User: How can a small protein grip a site where oily and aromatic side chains lie among charges and exposed backbone? The target is UPF0301 protein EYC70_16270, from Planctomycetota bacterium.

Target sequence: MLAGVSADLQPGVLLLADPSLTDSNFEGSVVLLCAHGAEGSLGLVLNRPLDFRVDQVLEDPGPFQGEEAPMLWGGPVGLDRLHVLHAGAAGAHSFAVCAGVTFGGAMQELLRLHQAGAPVRFFLGYSGWDAGQLESELQADSWRVVPATAEEVFDARVESLWRRLMAAQDARYHWMRHASTDPRAN

Starting minibinder: MKKYDYMSYYDELKGKYLIILMEENSKGIFIDFGAVYLDNIDEKEIKENILEIFEKLKEEFLSQ

This is the structural model for those sequences.
Amino acid sequence: MLAGVSADLQPGVLLLADPSLTDSNFEGSVVLLCAHGAEGSLGLVLNRPLDFRVDQVLEDPGPFQGEEAPMLWGGPVGLDRLHVLHAGAAGAHSFAVCAGVTFGGAMQELLRLHQAGAPVRFFLGYSGWDAGQLESELQADSWRVVPATAEEVFDARVESLWRRLMAAQDARYHWMRHASTDPRAN
Amino acid sequence: MKKYDYMSYYDELKGKYLIILMEENSKGIFIDFGAVYLDNIDEKEIKENILEIFEKLKEEFLSQ
């Protein structure tokens, strides 16, 4: 079995929660896998927005003071940690997750990107997996794995993202494409 | 007083460790400061010298 579940796991895939996944942290979630290796994985939940402004967690005064940028719950781990995804190029302070998607960056450069209209998304907390954990969850059919596109990662319509992606993956879920709201409680 | 932390992930495709460096701000939130790929990780050295690693990364950033 050479096309196993672990062969599909790499940075730059989306993990789509199977409808049977009822863990309140991940039910109905879309997770971008940002780092993955034998020792563990890092992901960011893309579709759970927060009612915080980014300047509420940054220095005052500082970059992004008075700016509106999307702020999301990235996962249950490290809720005192702020992470960022953006469409700019990777540099000395960041790394590419996949084409058009960069993790991290200096705040002044992030502000320039944001003011120029490039997508910038902030995440409080992250999703962590220990060695072998994500592979076991895939063996249990907890996740659908698909390649990410920058369009999907930065899609502002986060409320319907999971339903739209699931409908695209499997005819059994096609009916979800037109559901009006995400049934998860926020 | 500032605190530093890091996250590490072995990237099998690159054959290197991805190290994400974080710095705590005055509100107690850790912000990504830098990311580097290292051929090997010496956790004892990183834990003992994380501030020096951060200062090297800050120097590289400021030299741009």

Reply: It has to cover the oily patches while giving buried polar groups hydrogen-bond partners. All structures and outcomes here are computed, and none is measured.

User: The first step puts alanine in place of the binder's Asp32, which hydrogen-bonds to target His83 from the third strand. What happens?

Reply: It comes out far behind the starting design in the prediction. Ala32 pairs backbones with target Leu82, but the His83 bond and nearby contacts with His93 and Ser94 disappear. This position may prefer a polar side chain.

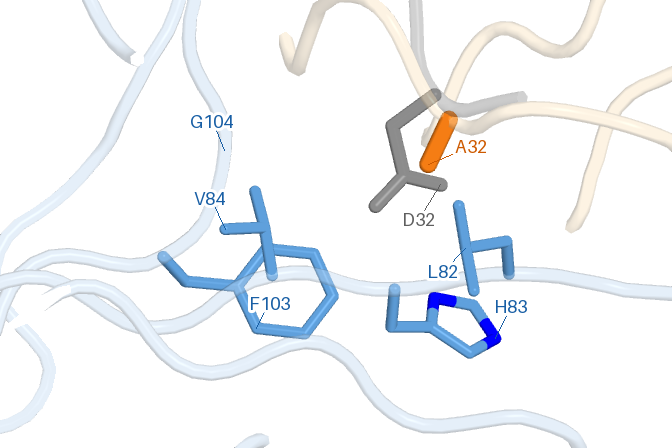
Alanine in place of Asp32 near target Leu82 and His83, with the old side chain gray, the new one orange and target residues blue. These views use one predicted model apiece and draw its polar contacts as dashes; a bond that most other predictions lack is treated as absent in the text.

User: And tyrosine in place of Asp32, that same partner of His83?

Reply: That falls plainly behind. Tyr32 reaches target His93, Phe103 and Gly104 and pairs backbones with Leu82. Despite these contacts, the ring may be too bulky here.

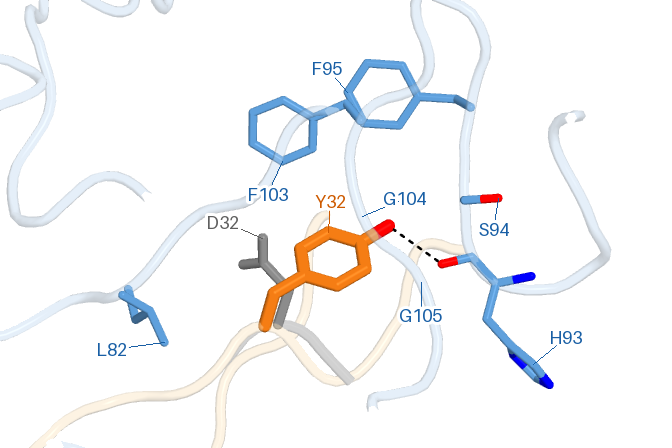
Tyrosine in place of Asp32, with target Leu82, His93, Phe103 and Gly104.

User: Next come arginine in place of Lys27, valine in place of Phe30 and phenylalanine in place of the binder's Ala35. Lys27 bonds to the target backbone at Asp55, Gln56 and Leu58, Phe30 pairs backbones with Asp80 and Leu82, and Ala35 touches Ser94.

Reply: Together they come out far behind, with no reliable predicted placement on the target. No single edit can be blamed.

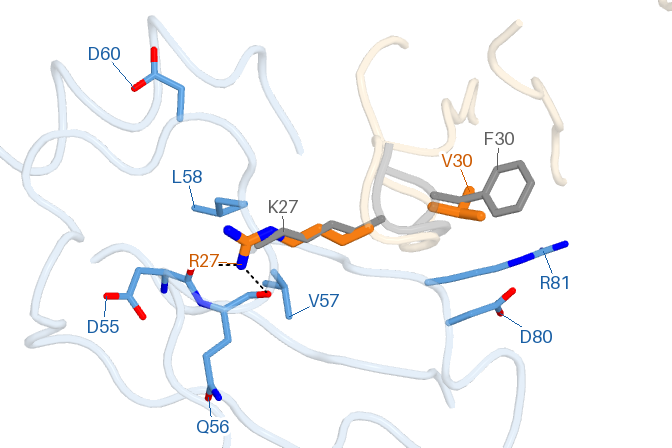
Arginine in place of Lys27 and valine in place of Phe30, near target Asp55, Leu58, Asp80 and Arg81.

User: What about valine in place of Met7, serine in place of Ile29 and histidine in place of Phe61? Met7 rests against target Leu42 and Tyr126, Ile29 against Asp80, and Phe61 against His93 and Ala106.

Reply: The prediction puts this far behind too, and leaves the binder's position uncertain. Losing oily surface could be responsible, but the edits cannot be separated.

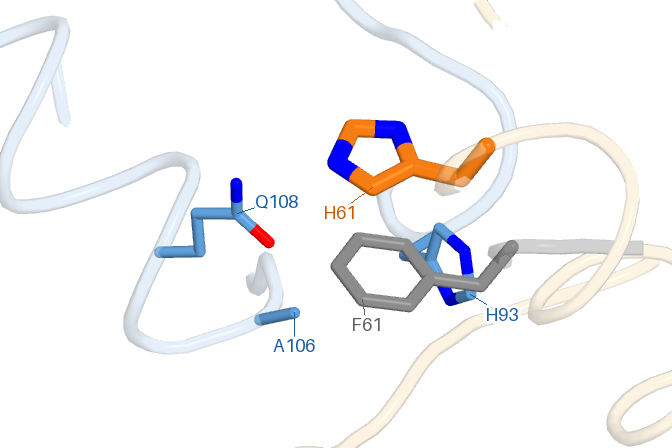
Histidine in place of Phe61, with target His93, Ala106 and Gln108.

User: Ile31 lies against target Leu82. How does arginine in place of Ile31 fare?

Reply: It comes out level, so the starting design remains the running best. Arg31 touches target Met107 instead, its long hydrocarbon stem perhaps replacing the lost packing.

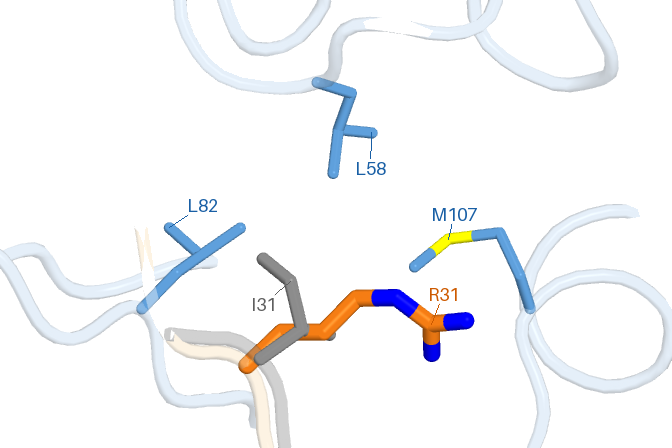
Arginine in place of Ile31, with target Leu58, Leu82 and Met107.

User: On the first strand, Tyr9 covers target Ala35, Gly40, Ser41 and Leu42. What of isoleucine in place of Tyr9?

Reply: The design slips plainly behind. Of those partners, Ile9 keeps only Ala35, suggesting that this patch needs a broad ring to cover it.

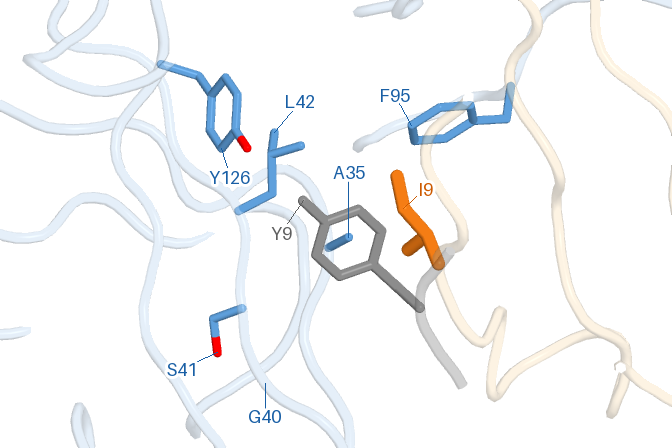
Isoleucine in place of Tyr9, with target Ala35, Gly40, Ser41 and Leu42.

User: Gly34 only grazes target His93. What does alanine in place of Gly34 do?

Reply: It comes out ahead in the prediction and becomes the running best. Ala34 rests on His93. The binder's Ala35 now pairs backbones with His93 and touches target Phe103, although Phe33 loses its His93 bond. Replacing flexible glycine probably steadies the strand.

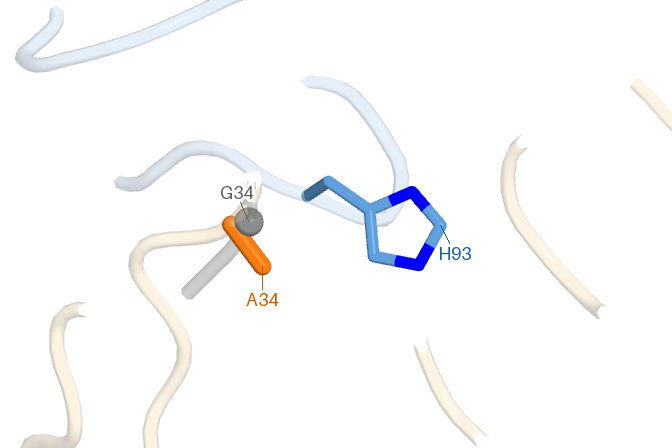
Alanine in place of Gly34, beside target His93.

User: Now take tryptophan in place of Asp32, valine in place of the binder's Ala35 and isoleucine in place of Leu57. Asp32 bonds to target His83, Ala35 meets His93, Phe95 and Phe103, and Leu57 brushes His93.

Reply: This lands far behind the running best. Trp32 reaches target Val84, Met107, Leu110 and Phe122, Val35 loses Phe103, and Ile57 has no lasting partner. Crowding at position 32 would fit the tyrosine result, though the other edits may contribute.

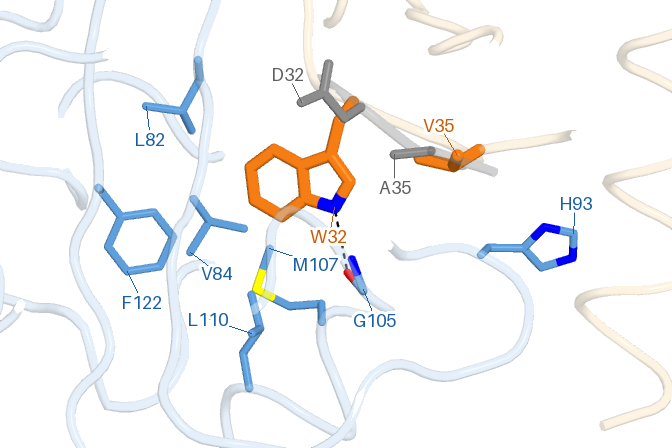
Tryptophan in place of Asp32 and valine in place of binder Ala35, with target Val84, His93, Met107 and Phe122.

User: How about valine alone in place of Lys27, the loop residue bonded to the backbone of target Asp55, Gln56 and Leu58?

Reply: Valine comes out plainly behind. It keeps a contact with target Val57 but loses those hydrogen bonds. Lysine's amine probably suits the backbone carbonyls exposed at this helix end.

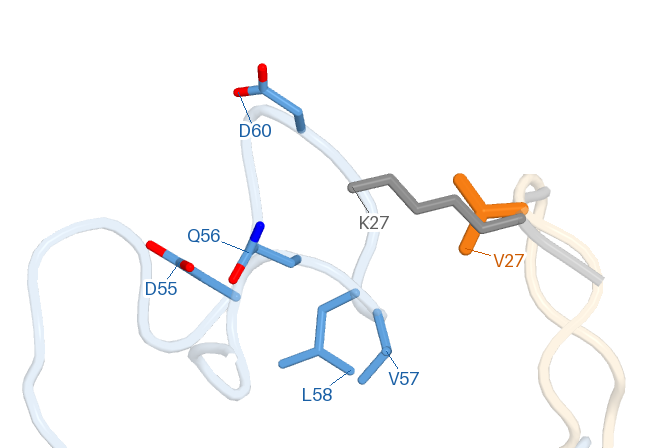
Valine in place of Lys27, with target Asp55, Gln56, Val57 and Leu58.

User: Ile46, in the binder's helix, has no lasting target contact. What follows from phenylalanine in place of Ile46?

Reply: The prediction moves ahead, and the edit joins Ala34 in the running best. Phe46 also stays clear of the target. Elsewhere, binder Glu12 gains target Gly37 and Ala38, while other contacts fade. Better internal packing is possible, but the contacts do not settle the cause.

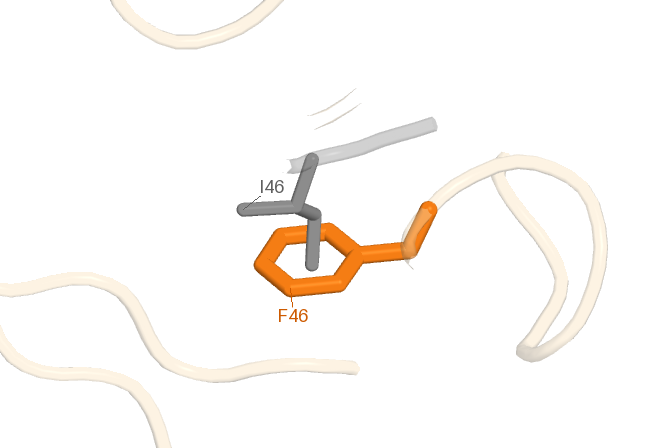
Phenylalanine in place of Ile46, with no target residue close enough to draw.

User: Phe30 leans on target Arg81 and pairs backbones with Asp80 and Leu82. And with tyrosine in place of Phe30?

Reply: The two come out level, so phenylalanine stays. The contacts are unchanged, and the hydroxyl apparently adds little.

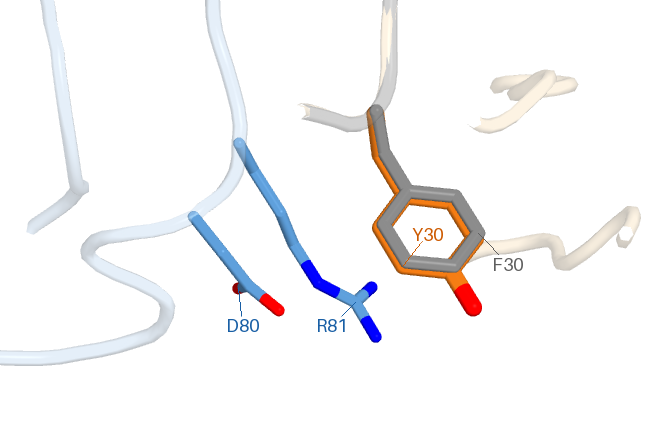
Tyrosine in place of Phe30, with target Asp80 and Arg81.

User: What about serine in place of Asp32, which still bonds to target His83?

Reply: It draws level, and aspartate stays. Ser32 merely skims target Leu82, so the His83 bond looks dispensable in this design. A small polar residue may be enough, though the contacts do not explain why alanine fares so differently.

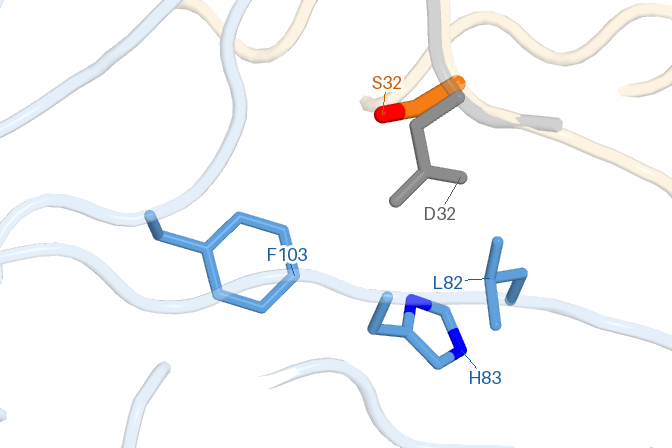
Serine in place of Asp32, with target Leu82, His83 and Phe103.

User: Glu12, in a loop, touches target Gly37 and bonds to the Ala38 backbone. Does lysine in place of Glu12 matter?

Reply: The prediction is about even, and the edit is not kept. Lys12 hardly reaches Ala38, so neither glutamate's charge nor its contacts seem essential.

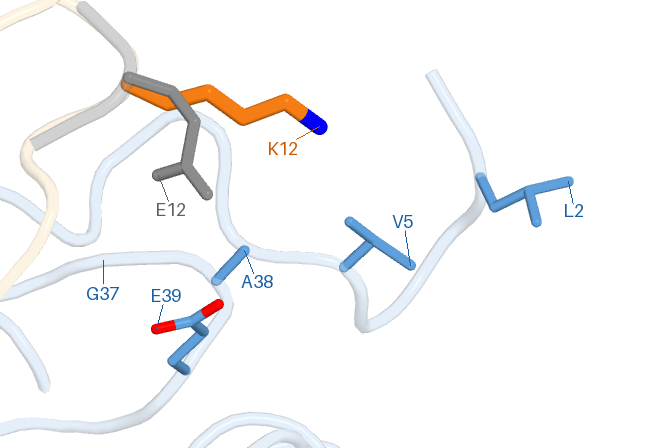
Lysine in place of Glu12, with target Gly37, Ala38 and Glu39.

User: Consider serine in place of Asp11, aspartate in place of Glu12 and glutamate in place of Leu51. Asp11 grazes target Pro11 and His36, Glu12 meets Gly37 and Ala38, and Leu51 has no steady target partner.

Reply: The combination comes out ahead and becomes the running best. Asp12 keeps those contacts and pairs backbones with target His36, while binder Tyr10 pairs with Gly37. Ser11 only skims His36, and Glu51 stays off the target. The added backbone pairing may explain the gain, but no edit earns the credit alone.

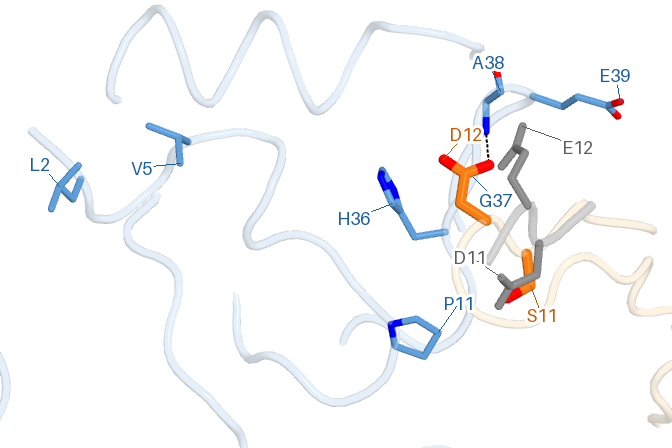
Aspartate in place of Glu12 and serine in place of Asp11, with target Pro11, His36, Gly37 and Ala38.

User: Then there are serine in place of Leu18, serine in place of Phe30 and tyrosine in place of Phe33. Leu18 touches target Phe95, Phe30 lies along Asp80, Arg81 and Leu82, and Phe33's backbone bonds to His93.

Reply: That step ends far behind. Both serines keep their partners, but Tyr33 loses the His93 bond and binder Asp12 its pairing with His36. Smaller, polar side chains may pack less well, though no edit is isolated.

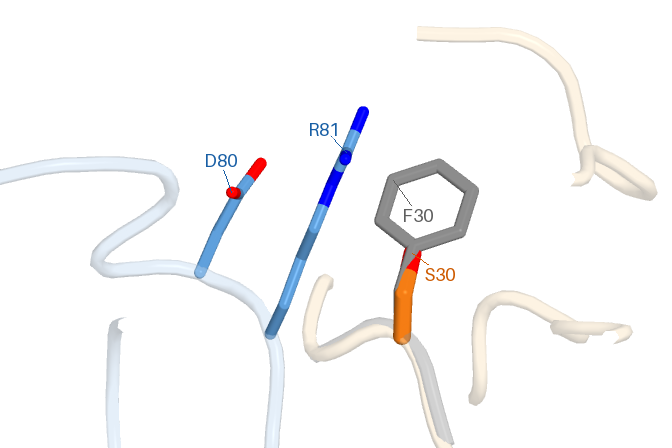
Serine in place of Phe30, with target Asp80 and Arg81.

User: Which design is best overall, and what does this target want?

Reply: The best carries Ser11, Asp12, Ala34, Phe46 and Glu51. It comes out far ahead of the start, with a confidently predicted interface.

Final sequence: MKKYDYMSYYSDLKGKYLIILMEENSKGIFIDFAAVYLDNIDEKEFKENIEEIFEKLKEEFLSQ

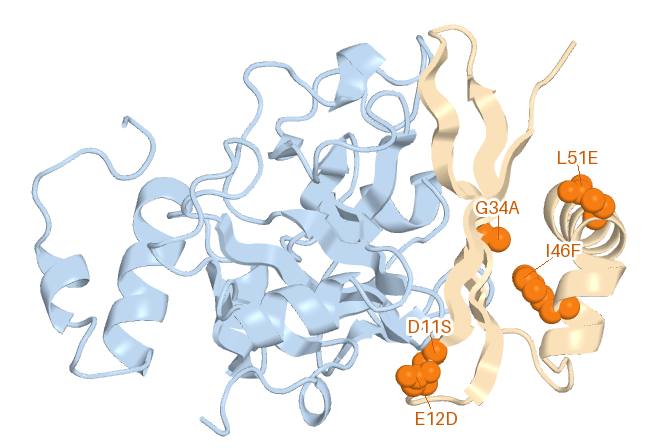
The whole final complex, with the target pale blue, the binder pale orange and the changed side chains as orange spheres.

The predictions favor backbone pairing from binder positions 10 and 12 to target Gly37 and His36, from 30 to Asp80 and Leu82, and from 35 to His93. Among side chains, they favor a broad ring at 9, lysine at 27 facing the target's helix end, a small polar residue at 32, alanine over glycine at 34 and, away from the interface, phenylalanine at 46. Either phenylalanine or tyrosine serves at 30, and positions 12 and 31 tolerate a positive charge.

They disfavor isoleucine at 9, valine at 27, and alanine or bulky rings at 32. Replacing oily residues at 7, 18, 29, 30 and 61 with smaller or more polar ones also looks risky, though that evidence comes only from combined edits.